# Designing a minibinder against a Paraburkholderia cytoplasmic protein

Target, a cytoplasmic protein from Paraburkholderia: MSDENYDVDAAVTHLNAHAHADSNGRCAAYVRQALAAGGIVIPQGPAVNYAKNYGPVLREHGFIEVSASELITPRKGDTAVIQPYPGGNVAGHITMYNGQRWVSDFRQNDMWGGPGYRQNKPAYKVYRWQGAQ

Starting binder: MELSLEEKRKLYKIAERRAERIRKRLKRLYKKAKKVMPPEIAYFIMQMLMDIVEDAMDEFAKRLFGVSIDELFQ

Co-folded model of the target and the binder:
Amino acid sequence: MSDENYDVDAAVTHLNAHAHADSNGRCAAYVRQALAAGGIVIPQGPAVNYAKNYGPVLREHGFIEVSASELITPRKGDTAVIQPYPGGNVAGHITMYNGQRWVSDFRQNDMWGGPGYRQNKPAYKVYRWQGAQ
Amino acid sequence: MELSLEEKRKLYKIAERRAERIRKRLKRLYKKAKKVMPPEIAYFIMQMLMDIVEDAMDEFAKRLFGVSIDELFQ
Repeated sequence: MSDENYDVDAAVTHLNAHAHADSNGRCAAYVRQALAAGGIVIPQGPAVNYAKNYGPVLREHGFIEVSASELITPRKGDTAVIQPYPGGNVAGHITMYNGQRWVSDFRQNDMWGGPGYRQNKPAYKVYRWQGAQ
Repeated sequence: MELSLEEKRKLYKIAERRAERIRKRLKRLYKKAKKVMPPEIAYFIMQMLMDIVEDAMDEFAKRLFGVSIDELFQ
């Protein structure tokens, strides 16, 4: 309803405070909680159990998909939704750019987060809050 | 007795290292559970158990320091 006041800084601050050095398969929960800290409350349920399903959910909450050319310089709050690859986590991955690095349940070195995603480069989309200046 | 913000952060980090050991054990349990149950069920159980650990860490911060984790690291 009223997503005008999404506080991307609050979301990023929450994520930075909670993220760990290593992944424990909690990316969706951590990003959802960060969104909630910024004022976007996504209720728990089957549609949000898996990171891979967040694209449509983010669009319902005022995010739009970012073009490939715009991905060269990510902006704070940009949220990547990455599909699973064979042998990887069935949930896929979701991660948010904090202005300096990508963060999920852990502090990542790049958008892919680890060698599995980096090698496989499965389908992905990046979403940006529509009200961002 | 009043702890400084830096002392609170140090104590939290000690507890967090212990919580991380528990999370790693749960991750190993999840890998084994996938062999004996549908992956969706194993994933849900792992997420529920991880929520318990995170709730305990949130409560630890609130009860011992009077602040949330967010406030502790702002």

All structures and binding changes here are computed predictions, not laboratory measurements.

## The binder's second helix

Q: With aspartate in place of the binder's Tyr43, glutamate in place of Asp51 and threonine in place of Glu54, does its predicted hold change?

A: Yes, it is predicted to be far weaker. Originally, Tyr43 hydrogen-bonds to the target's Asn49 backbone and rests against target Tyr50 and Ala91, Asp51 pairs with target Arg26, and Glu54 hydrogen-bonds to target Tyr30. The mutant cannot be placed reliably, and no single swap can be blamed.

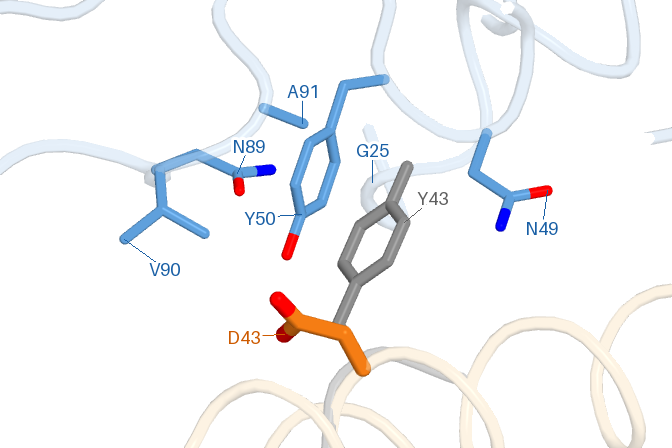
Aspartate (orange) in place of Tyr43 (gray), overlaid on the earlier pose near target Asn49, Tyr50 and Ala91 (blue). Dashes in these pictures mark polar contacts in a single prediction; only those that persist from model to model count as bonds in the text.

Q: Would passing over histidine in place of Met46 mean missing a better predicted binder?

A: Yes, a far better one in the model, and it becomes the running best. Methionine only grazes target Asn24 and Gly25, whereas histidine hydrogen-bonds to the Asn24 backbone. Binder Glu20 loses its bond to that asparagine, but the new polar anchor probably outweighs this.

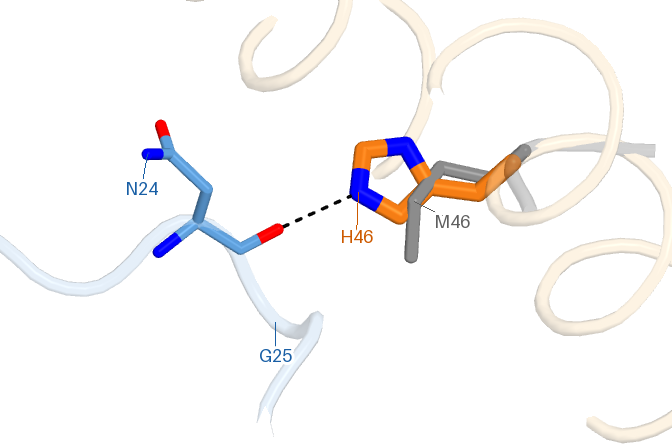
Histidine in place of Met46, beside target Asn24 and Gly25.

Q: Is it true that glutamate in place of Met50 weakens predicted binding?

A: Yes, predicted binding falls sharply. Methionine lies against target Asn24 and Arg26. Glutamate keeps the arginine contact but trades packing for a hydrogen bond at the asparagine, which binder Lys27 also stops leaning on. Stripping water from a carboxylate here may cost more than the bond repays.

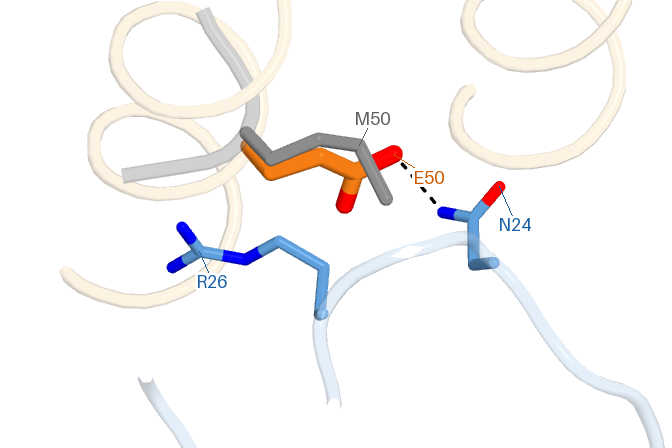
Glutamate in place of Met50, beside target Asn24 and Arg26.

## The first and third helices

Q: Do leucine in place of Glu16, valine in place of Ile69 and glutamate in place of Gln74 raise predicted affinity?

A: No, predicted affinity drops. Leucine cannot make Glu16's hydrogen bond to target His20, the smaller valine still meets target His18, and position 74 loses a faint touch on target Thr13. Binder Glu54 gains a salt bridge to target Arg26, apparently too little to compensate.

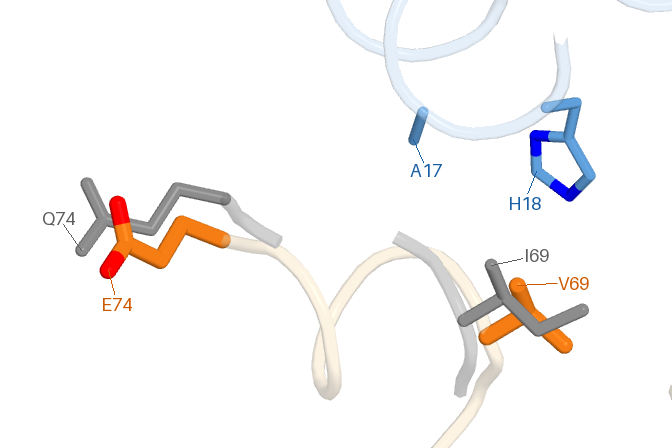
Valine in place of Ile69 and glutamate in place of Gln74, with target Ala17 and His18.

Q: Do glutamate in place of Lys27 and leucine in place of Asp70 enhance modelled binding?

A: No, modelled binding is greatly reduced, with no dependable bound arrangement. In the running best, Lys27 hydrogen-bonds to the target's Ser23 backbone, and Asp70 to target His14 and His18. Neither replacement can reproduce those bonds, so either could be responsible.

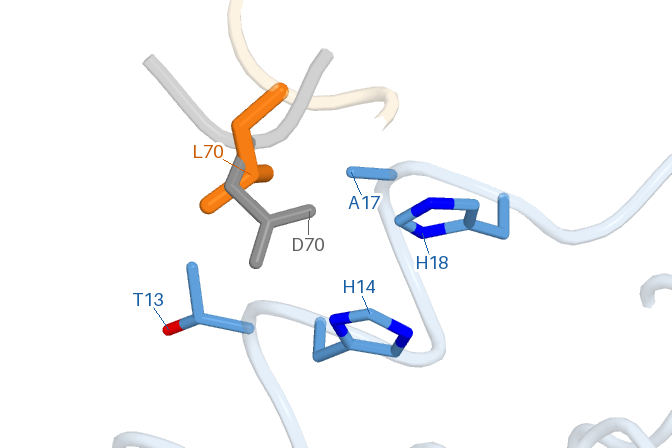
Leucine in place of Asp70, near target His14 and His18.

## Around the target's tyrosines, and positions farther out

Q: With phenylalanine in place of Tyr43 and aspartate in place of Glu54, is the binder expected to hold on differently?

A: Yes, it is expected to hold better, and both swaps join the running best. Phenylalanine gives up the hydrogen bond to target Asn49 but stays against target Tyr50 and Ala91. Aspartate keeps the bond to target Tyr30, packs against it and adds a salt bridge to target Arg26. That pairing plausibly helps, though neither swap is tested alone.

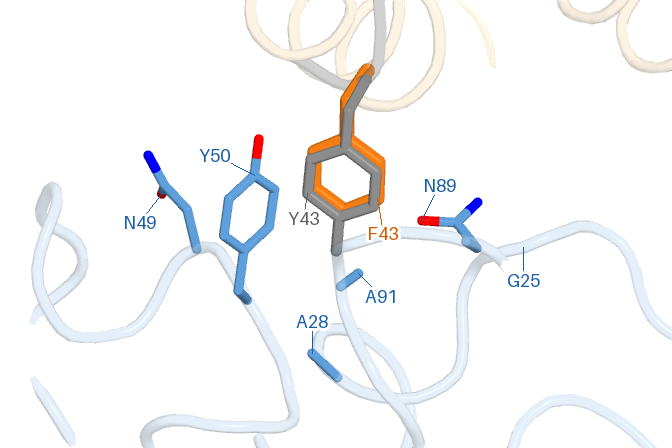
Phenylalanine in place of Tyr43, near target Asn49, Tyr50 and Ala91.

Q: Would dropping lysine in place of Arg21 from the panel forfeit a predicted gain?

A: No, predicted binding is about the same, so Arg21 stays. Both side chains are positive, and neither keeps in contact with the target.

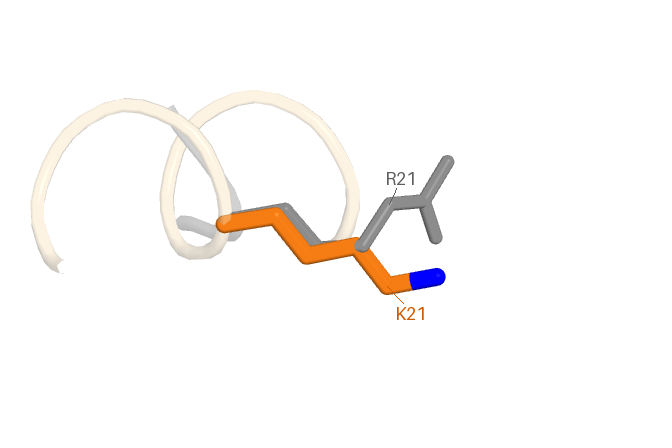
Lysine in place of Arg21, with no target residue close enough to draw.

Q: With arginine in place of Lys32, leucine in place of Phe44 and valine in place of Leu64, is predicted binding poorer than the running best's?

A: No, it is predicted to be stronger, and all three swaps are carried forward. Leu44 settles against target Asn49, where phenylalanine makes no lasting contact. Positions 32 and 64 stay clear of the target, making Leu44 a plausible but unproven cause.

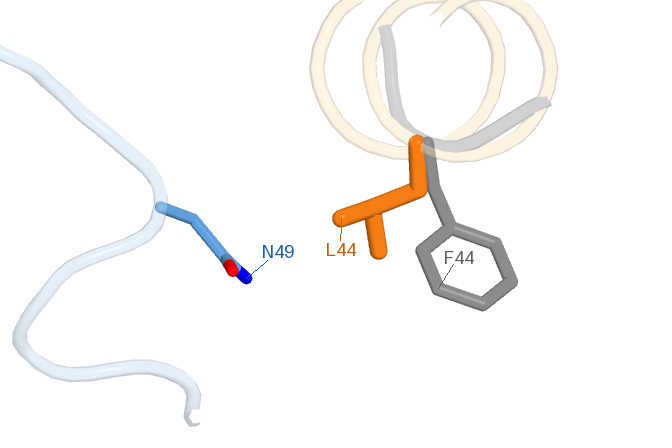
Leucine in place of Phe44, beside target Asn49.

Q: Is alanine in place of Leu44 a predicted gain in affinity?

A: No, it lowers predicted affinity. The contact with target Asn49 disappears. Since neither small alanine nor bulky phenylalanine makes it, leucine's reach and shape seem to suit this spot.

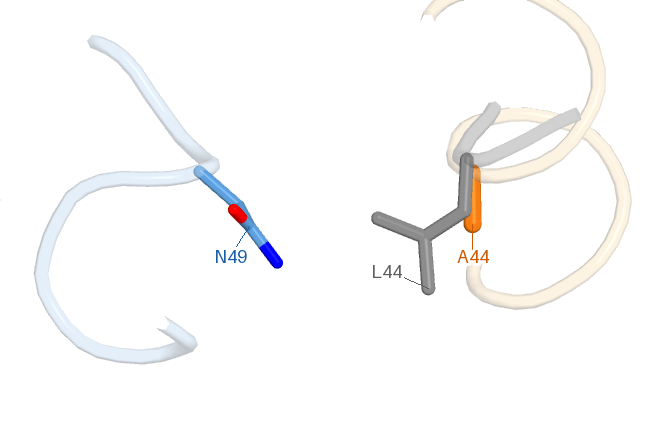
Alanine in place of Leu44, beside target Asn49.

## The target loop from His20 to Arg26

Q: Does aspartate in place of Gln47 enhance computed binding?

A: No, computed binding is essentially unaltered, and Gln47 stays. Glutamine's side chain hydrogen-bonds to the target's Gly25 backbone and Arg26. Aspartate instead packs and forms a salt bridge with that arginine, keeping the binder's backbone bond to it. Even with new contacts elsewhere, the trade appears even.

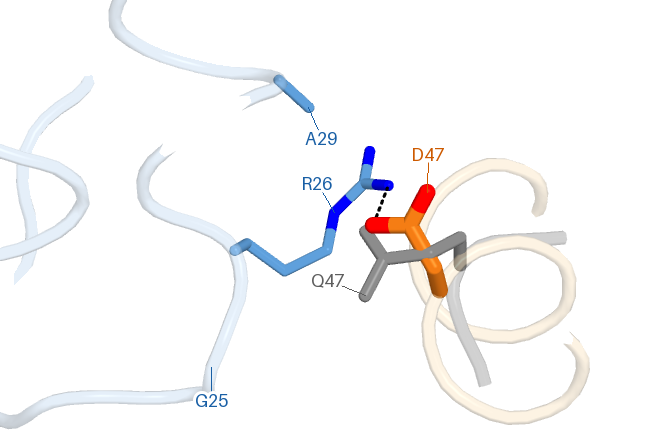
Aspartate in place of Gln47, near target Gly25 and Arg26.

Q: If we put tyrosine in place of Arg23 and serine in place of Glu40, does the modelled grip change?

A: Yes, the modelled grip loosens. Tyrosine leans on target His20, which arginine only brushes, while position 40 skims target Tyr50 either way. These contacts do not explain the decline.

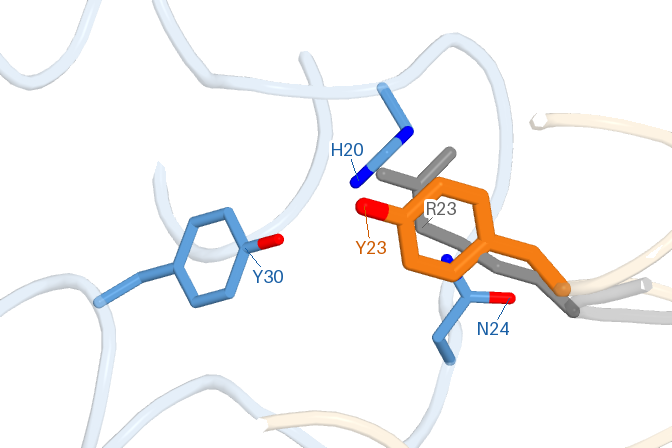
Tyrosine in place of Arg23, near target His20, Asn24 and Tyr30.

## The target's helices and neighboring loops

Q: Would skipping phenylalanine in place of Ile69 mean missing a better predicted binder?

A: No, predicted binding declines steeply. Both residues sit against target Ala17 and His18, but packing is lost between binder Asp54 and target Tyr30, binder Asp70 and target His14, and binder Phe73 and target Ala17. The larger ring probably wedges the surfaces apart.

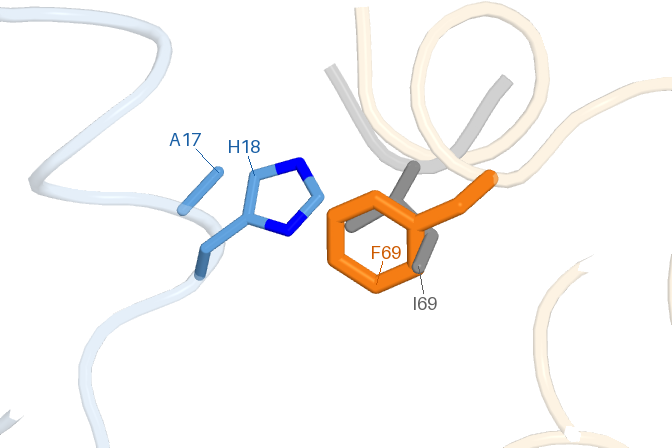
Phenylalanine in place of Ile69, beside target Ala17 and His18.

Q: Is it true that phenylalanine in place of Leu44, histidine in place of Asp58 and asparagine in place of Asp70 weaken predicted binding?

A: Yes, this mutant is predicted to bind more poorly. Position 44 lets go of target Asn49, and position 58 loses its light touch on target His18. Asn70 still hydrogen-bonds to target His14 and His18 but no longer packs against the former. Any of these losses could contribute.

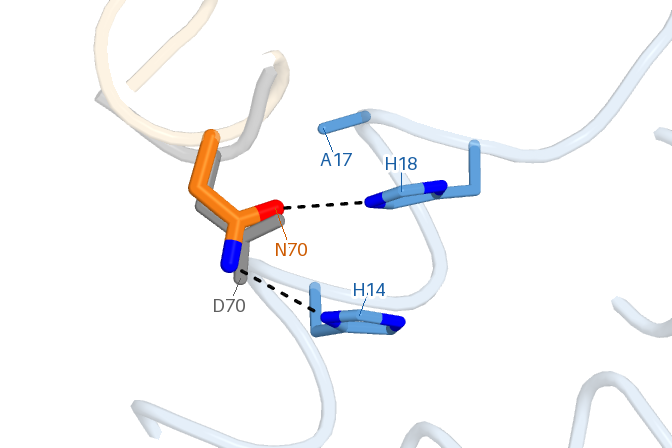
Asparagine in place of Asp70, near target His14 and His18.

Q: Do isoleucine in place of Glu40 and leucine in place of Asp54 increase computed affinity?

A: No, computed affinity falls heavily, and no trustworthy complex emerges. Glu40 hardly reaches target Tyr50, whereas Asp54 engages target Arg26 and Tyr30 through polar bonds that leucine cannot make. Position 54 is the likelier cause, though it is not isolated.

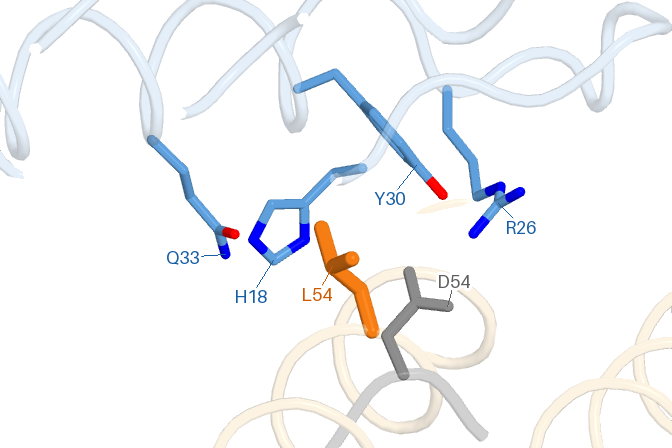
Leucine in place of Asp54, near target Arg26 and Tyr30.

Q: Does glycine in place of Asp70 enhance predicted binding?

A: No, it reduces predicted binding. Without a side chain, the hydrogen bonds to target His14 and His18 vanish, leaving only glancing contact. This single swap suggests that the aspartate matters, although glycine may also loosen the binder's helix.

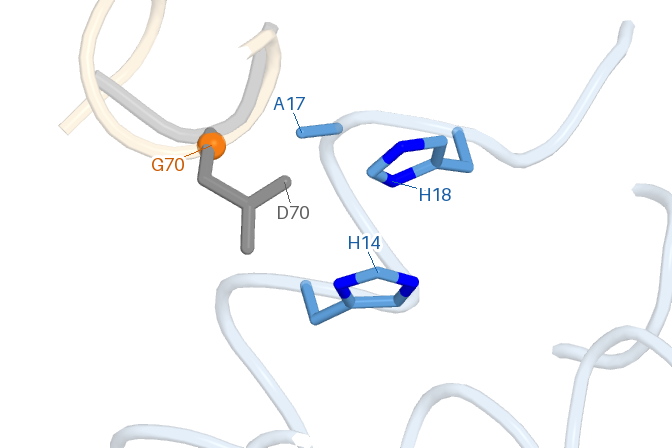
Glycine in place of Asp70, near target His14, Ala17 and His18.

Q: With valine in place of Phe43 and glutamate in place of Asp51, is the expected hold any different?

A: Yes, it is expected to be far weaker. Valine reaches target Tyr50 but misses target Asn49 and Ala91, which the ring covers. Glu51 touches target Arg26 without the former salt bridge, and binder Gln47 loses its side-chain bonds to target Gly25 and Arg26. Both lost bulk and an overlong acid may play a part.

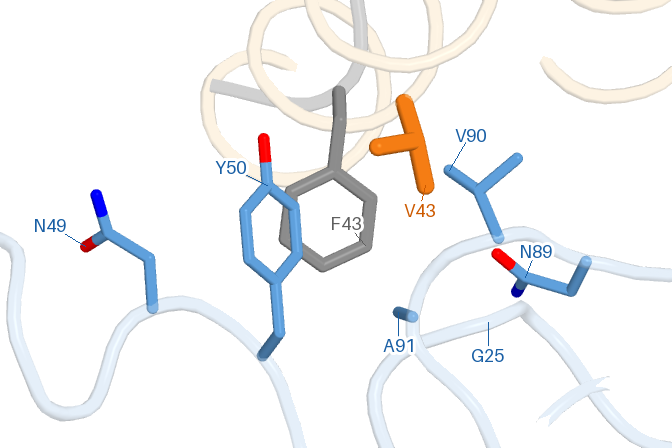
Valine in place of Phe43, near target Asn49, Tyr50 and Ala91.

Q: Would leaving out serine in place of Asp58 forfeit a predicted gain?

A: No, predicted binding declines. A marginal contact with target His18 goes, and binder Phe73 comes off target Ala17. Asp58 may support this patch indirectly.

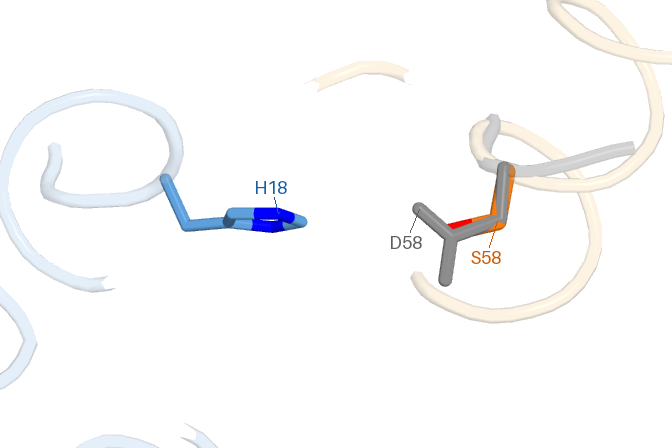
Serine in place of Asp58, near target His18.

## What this target wants from a binder

The best design overall carries Arg32, Phe43, Leu44, His46, Asp54 and Val64, and is predicted to bind far better than the start, with a confidently modelled interface.

Final binder: MELSLEEKRKLYKIAERRAERIRKRLKRLYKRAKKVMPPEIAFLIHQMLMDIVDDAMDEFAKRVFGVSIDELFQ

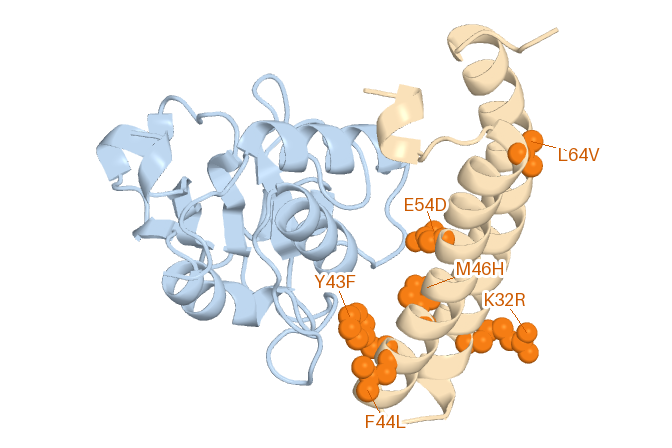
The final complex, with the target pale blue, the binder pale orange and side chains that differ from the start as orange spheres.

Along the target's Ser23 to Gly25 backbone, the predictions favor hydrogen-bonding partners: binder Lys27, Gln47 and especially His46, the only swap to bring a large gain alone. Aspartate serves about equally at 47. Around target Arg26 and Tyr30, they favor nonpolar Met50 flanked by the short acids Asp51 and Asp54, although the evidence on those acids comes from combined swaps.

Near target Asn49, Tyr50 and Ala91, they favor an aromatic ring at binder position 43 and leucine at 44. Against target His14, Ala17 and His18, they favor packing from Ile69 and Phe73 and hydrogen bonds from Asp70, with Asp58 retained nearby.

The predictions argue directly against glutamate at 50, phenylalanine at 69, and trimming the side chains at 44, 58 or 70. Less directly, they discourage lengthening Asp51, shrinking Phe43, or replacing Asp54 or Asp70 with a hydrophobic residue.